Nanobody substitutions against a putative L-PSP endoribonuclease

The target is a putative endoribonuclease L-PSP from Enterobacterales.

Target sequence: MTKTSITTNKLATPAGPFPAAATFQNLAFISGQVGQDPATGKLVGDSLTEQAHQALRNLFVATEAAGGNKDTIVKINCYLLTMDDFASFNEVYKTYFEPGQCPARTCVAVYQLPLGAKVEVEAIATRDTNV

Starting nanobody: AVQLQASGGGFVQPGGSLRLSCAASGFSLEFSLMGWFRQAPGKEREFVSSITYVDRTTNYADSVKGRFTISRDNSKNTVYLQMNSLRAEDTATYYCAKRLSRRSPSGPSYWGQGTQVTVSS

Computed backbone of the complex, before any changes:
């Protein structure tokens, strides 16, 4: 079994040497996503809320490209610039997952994020094979 | 409470057409894999078709390929099944569901009330 790199034209061109996702067997490892507008490659706005919506949407786009979907995500790691944004982030986050269907989650604050973003998210998902 | 509702069924003669609709209330179909299933009396529920959200990649059971077309209008949070060249064996209650797998019949799904399709001369 070998890993497969997944690319997609539905997201902004990566700023570095990494794919949208890497897959191995029935697992997909989704690269970290910030709130970039897919068309422009720029952050969608200055607010945590705007960036969180776009970062999560970008994450779900990459997950689908890798053969999963939002409902097959088993783990999300969330990175904020400050835990002062935790409540605002959770208000956005909860709009994407039904109660009882949330993936496992880690959320921490970090010193810096790419593009000066206020949030970055990454995921592990299950995927279809030989579809 | 019903969260997914299929509609558009009815009585049709062989060779006819029907278009089913599936709408969600109380939650979003965004980024969800959606599918159609059917169950005839005395039979197990079977996969008919599925469609992804972003790329709208479709899958079909062999028994319906070329006759049925799944589509979705993401702005209306709605999924459709266009059924052409209907046959008596297509008679069933049709359900739409959120899916974890594009083709496997197993796994959790949200079901609402289905819509009856009856194909008879």

The target's site combines hydrophobic F60, V61 and A65 with charged R57, E64, K70 and D71, all in helices, plus loop residues including K10, N69, E98 and D128. Numbering is sequential along each chain and follows no antibody scheme. All structures and outcomes are computed, with no experiment behind them. Each mutant is made from, and compared with, the parent: the best nanobody so far.

Problem. Does S32T+P108A compromise recognition of the target?

Solution. No, predicted recognition improves, and this mutant becomes the parent. In CDR1, S32 hydrogen-bonds to target D71, whereas T32 only grazes K70 and D71. Binder position 108 makes no lasting contact either way, so the contacts leave the gain unexplained.

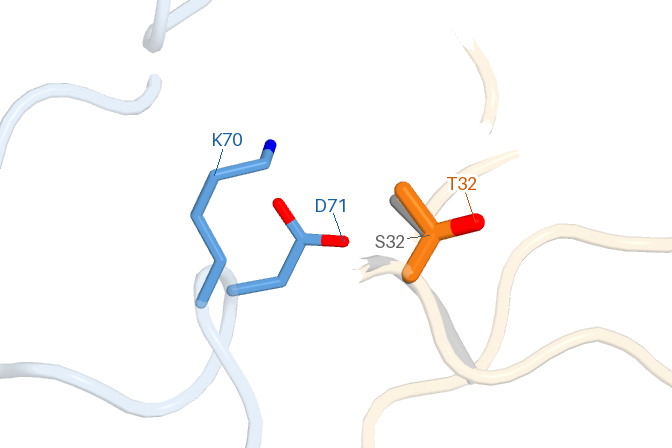
S32T, with the old side chain gray, the new one orange, and target K70 and D71 blue. Each close-up shows one of several predicted models, with close polar atoms joined by dashes; some don't hold up in repeat predictions, and the text doesn't count them.

Problem. How does T32S+R99P alter the interaction with the target?

Solution. The predicted interaction is diminished, so the parent stays. Light contacts with target N69, K70 and D71 disappear. Despite gains elsewhere, binder F31 loses its backbone hydrogen bond to target K70. Proline may distort CDR3, but its effect is not isolated.

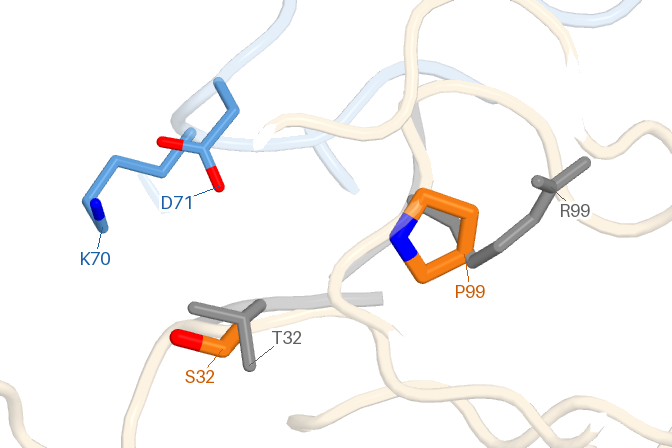
T32S+R99P beside target K70 and D71.

Problem. Would swapping the parent for D55F+R99L improve our hit?

Solution. Yes, a predicted improvement, and both substitutions carry forward. In CDR2, F55 keeps the backbone hydrogen bond to target E64, removes a like-charge pairing with it, and packs against K10, E64 and A65. That plausibly outweighs contacts lost elsewhere, although L99, which just brushes target N69, may contribute.

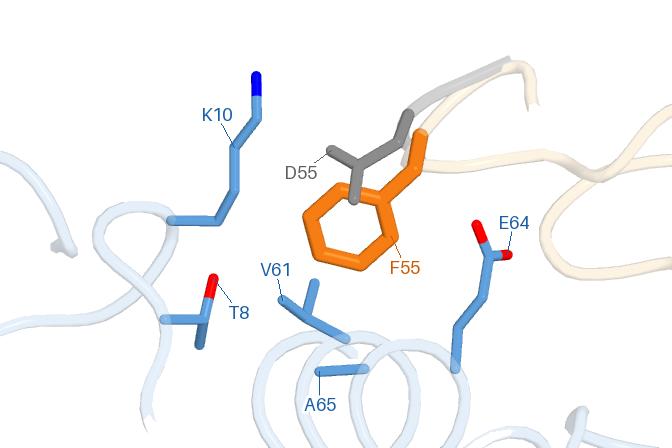
D55F beside target K10, E64 and A65.

Problem. Does L100H+Y110R compromise recognition?

Solution. No, predicted recognition is essentially unaffected, and the parent stays. H100 trades packing against target D71 for a backbone hydrogen bond to N69. Binder R110 and K98 gain salt bridges to target E98, without evident net benefit.

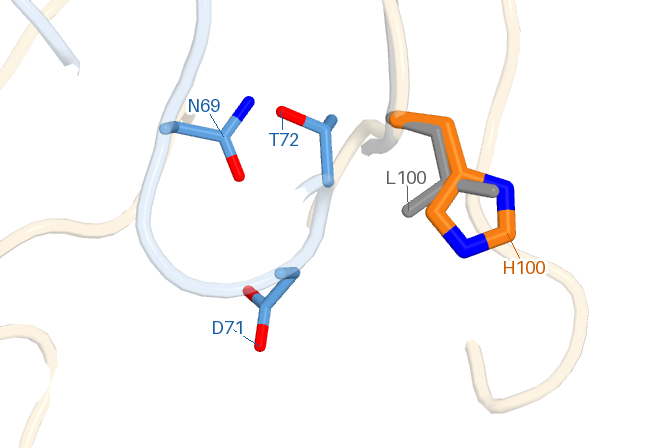
L100H beside target N69, D71 and T72.

Problem. How does F31T+T32Y alter the interaction?

Solution. The predicted interaction is greatly diminished, and no reliable binding arrangement emerges. The parent's F31 lies against target R57, F60 and K70. Threonine probably covers that patch poorly, while tyrosine may crowd its neighbors.

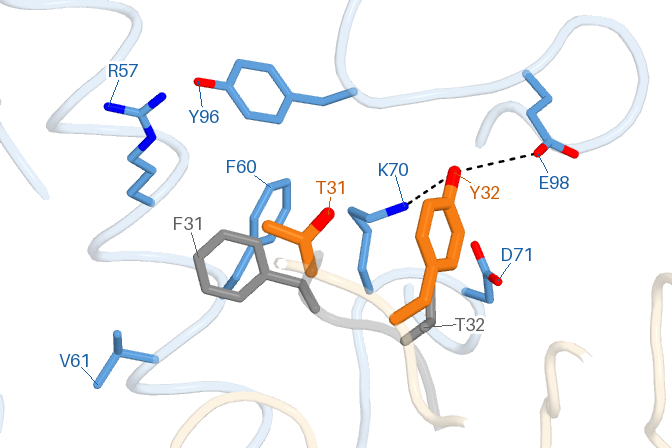
F31T+T32Y beside target R57, F60, K70 and D71.

Problem. Would replacing the parent with F31I+K98H improve our hit?

Solution. No, a large predicted setback, with the nanobody's placement uncertain. Isoleucine is hydrophobic but lacks F31's flat ring, and mostly neutral histidine is unlikely to preserve K98's salt bridge to target D71. Either could be responsible.

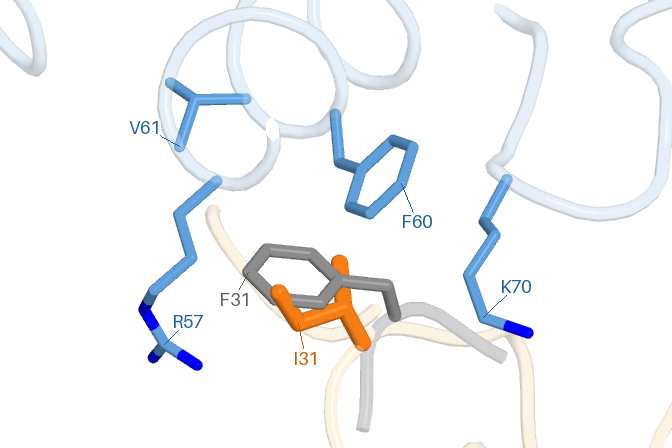
F31I beside target R57, F60, V61 and K70.

Problem. Does L100H+Y110N compromise recognition?

Solution. No, predicted recognition is about the same, and the parent stays. H100 packs against target D71, as leucine does, adding contact with T72 and a hydrogen bond to D71's backbone. N110, like tyrosine, skims target E98. Both binder positions appear tolerant.

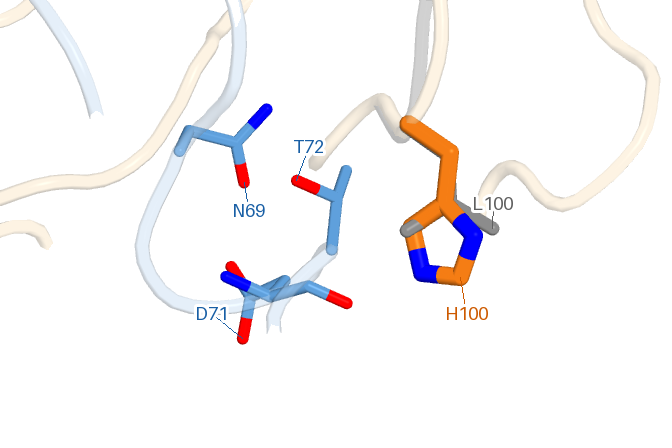
L100H with target N69, D71 and T72.

Problem. How does F31E+F55N alter the interaction?

Solution. The predicted interaction is sharply diminished, with no dependable complex. Polar side chains replace the rings resting against target F60 and A65, respectively, probably undermining packing in both CDR1 and CDR2.

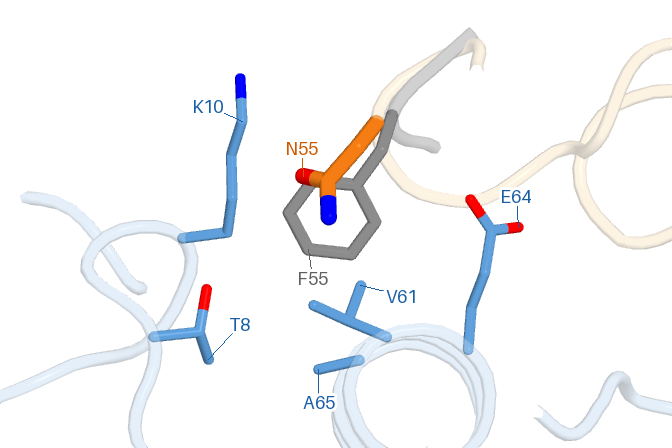
F55N laid onto the parent's pose, beside target K10, E64 and A65.

Problem. Would swapping the parent for F31V+R102D improve our hit?

Solution. No, a major predicted setback, leaving the binding geometry unresolved. Valine offers less packing surface than F31. In CDR3, R102 rests against target D128 and makes a backbone hydrogen bond with it, so an aspartate there may be repelled.

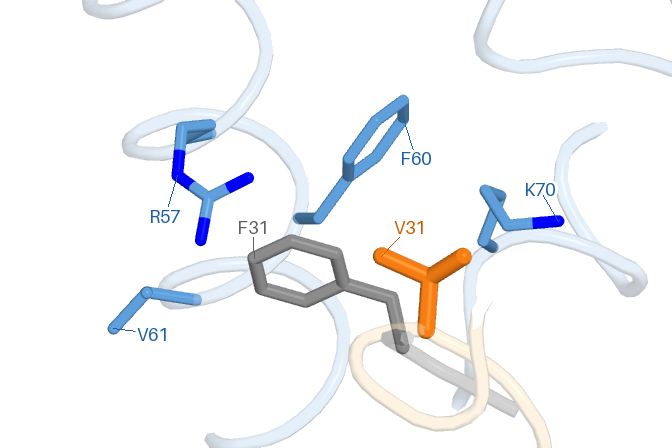
F31V laid onto the parent's pose, beside target R57, F60 and K70.

Problem. Does T32V+F55R compromise recognition?

Solution. Yes, predicted recognition is severely compromised. V32 keeps threonine's glancing contacts. R55 hydrogen-bonds to target E64 but loses the ring's packing against K10, E64 and A65. This suggests that packing matters more here than complementary charge, though V32 may share the blame.

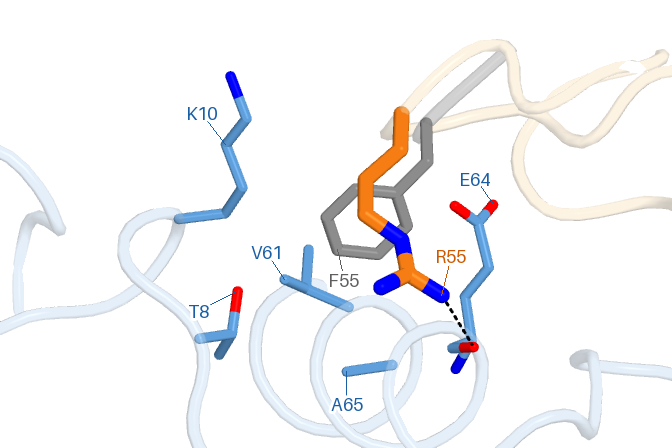
F55R beside target K10, E64 and A65.

Problem. How does K98R+R102K alter the interaction?

Solution. It leaves the predicted interaction roughly unaltered, so the parent stays. R98 keeps the salt bridge to target D71 and adds one to E98. K102 retains the contacts with target D128 and hydrogen-bonds to N130. Preserving both positive charges may explain the tolerance.

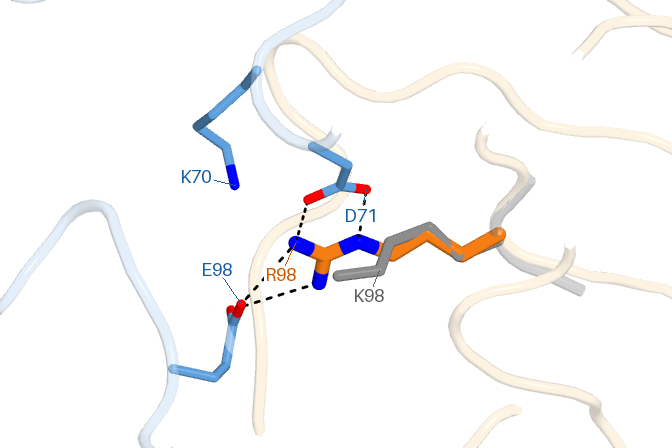
K98R beside target K70, D71 and E98.

Problem. Would replacing the parent with S101R+R103T improve our hit?

Solution. Yes, a predicted improvement, giving a new parent. S101 scarcely reaches target D128, whereas the longer R101 hydrogen-bonds to target T126. Binder R102 gains a salt bridge to target D128, and binder Y110 a hydrogen bond to target E98. Position 103 makes no stable contact either way, but could influence CDR3's shape.

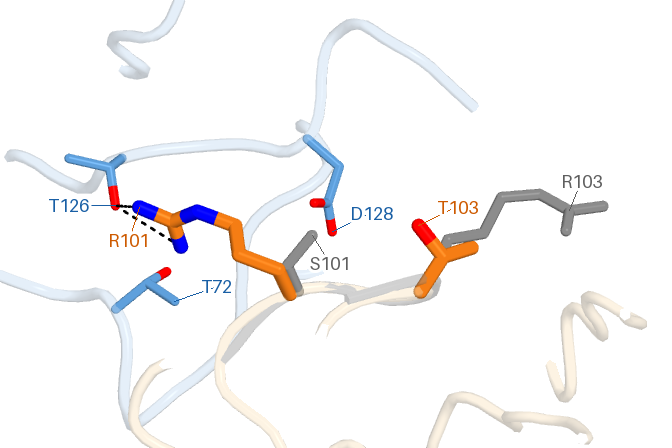
S101R+R103T beside target T72, T126 and D128.

Problem. Does F55P+R101G compromise recognition?

Solution. Yes, predicted recognition suffers badly, and no trustworthy placement is found. Proline lacks both F55's aromatic ring and a backbone NH, possibly disrupting contact with target E64. Glycine has no side chain to reach target T126.

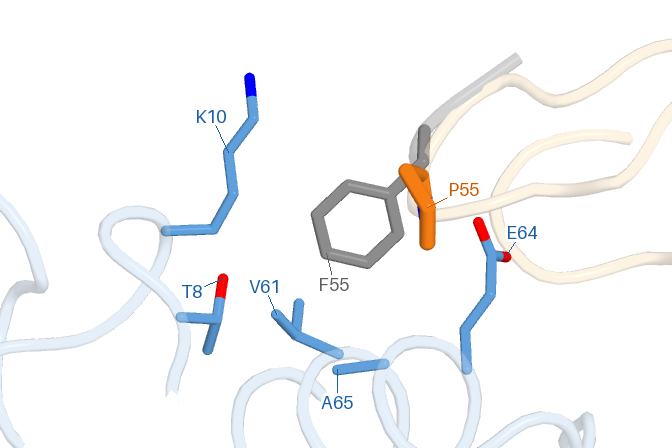
F55P laid onto the parent's pose, beside target K10, E64 and A65.

Problem. How does Y53G+F55I alter the interaction?

Solution. The predicted interaction is greatly diminished. Both positions keep their backbone hydrogen bonds to target E64, but I55 no longer packs against target K10. Binder T52 and R101 also lose hydrogen bonds. Glycine may loosen CDR2, while isoleucine may cover too little surface.

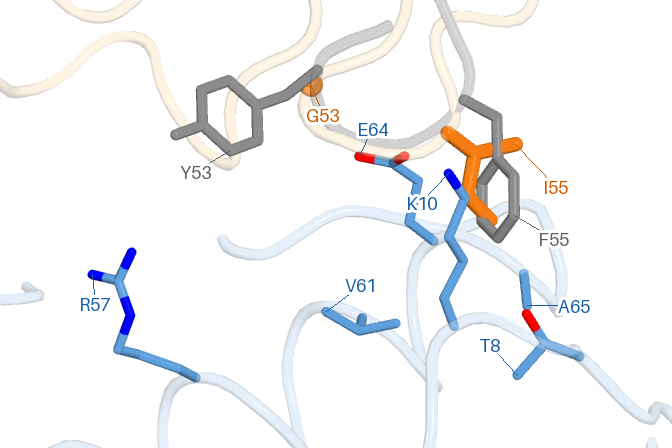
Y53G+F55I beside target K10, R57, E64 and A65.

Problem. Would swapping the parent for Y53F+R101G improve our hit?

Solution. No, a large predicted setback. F53 preserves the backbone hydrogen bond to target E64, but G101 loses the bond to target T126. Binder L100 and R102 also lose backbone bonds to target N69 and D128. A slackened CDR3 is plausible, although the missing tyrosine hydroxyl could matter too.

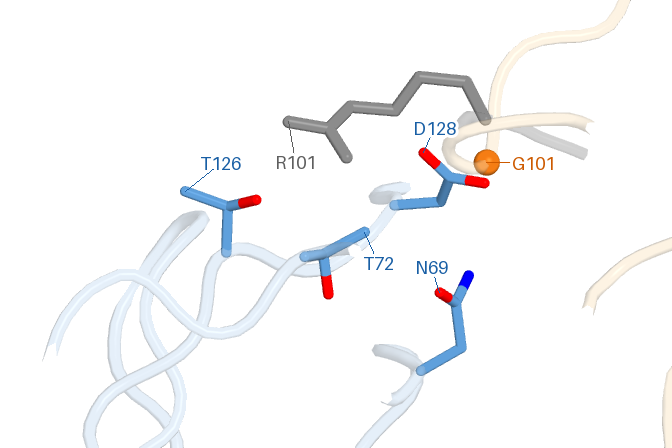
R101G beside target N69, T72, T126 and D128.

Problem. Does Y53L+L99Y compromise recognition?

Solution. Yes, predicted recognition is heavily compromised, with no convincing complex, and the parent stays. Y53 bonds to target E64 through its backbone and L99 hardly meets target N69, so these contacts do not explain the drop.

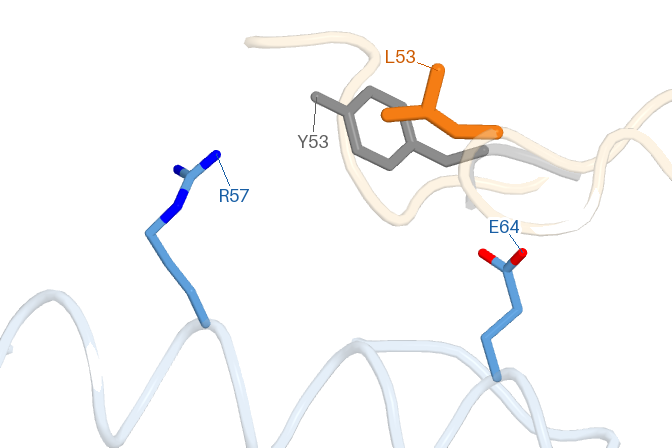
Y53L beside target R57 and E64.

The best design overall carries S32T+D55F+R99L+S101R+R103T+P108A. Its interface is confidently modelled and predicted to be far better than the starting one.

Final nanobody: AVQLQASGGGFVQPGGSLRLSCAASGFSLEFTLMGWFRQAPGKEREFVSSITYVFRTTNYADSVKGRFTISRDNSKNTVYLQMNSLRAEDTATYYCAKLLRRTSPSGASYWGQGTQVTVSS

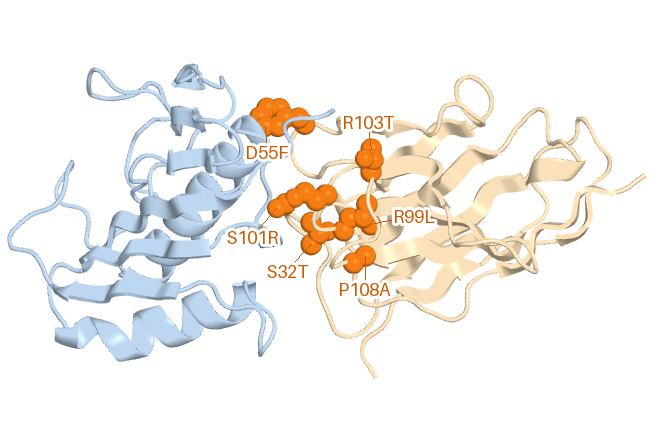
The final complex, with the target pale blue, the binder pale orange, and side chains that differ from the start as orange spheres.

The predictions favor phenylalanine at binder position 31, against target R57, F60 and K70, and at 55, against target K10, E64 and A65. Around these rings, acidic binder E30 pairs with target R57, and binder residues 52 to 55 hydrogen-bond to target E64, mostly through their backbone. In CDR3, they favor long, positive side chains: lysine or arginine at 98 and 102, facing target D71 and D128, and arginine at 101, reaching target T126. Binder positions 100 and 110 appear more forgiving.

The predictions disfavor nonaromatic residues at binder positions 31, 53 and 55, glycine at 101, proline at 99, and loss of positive charge at 98 or 102. Because every mutant pairs two substitutions, each preference remains an inference.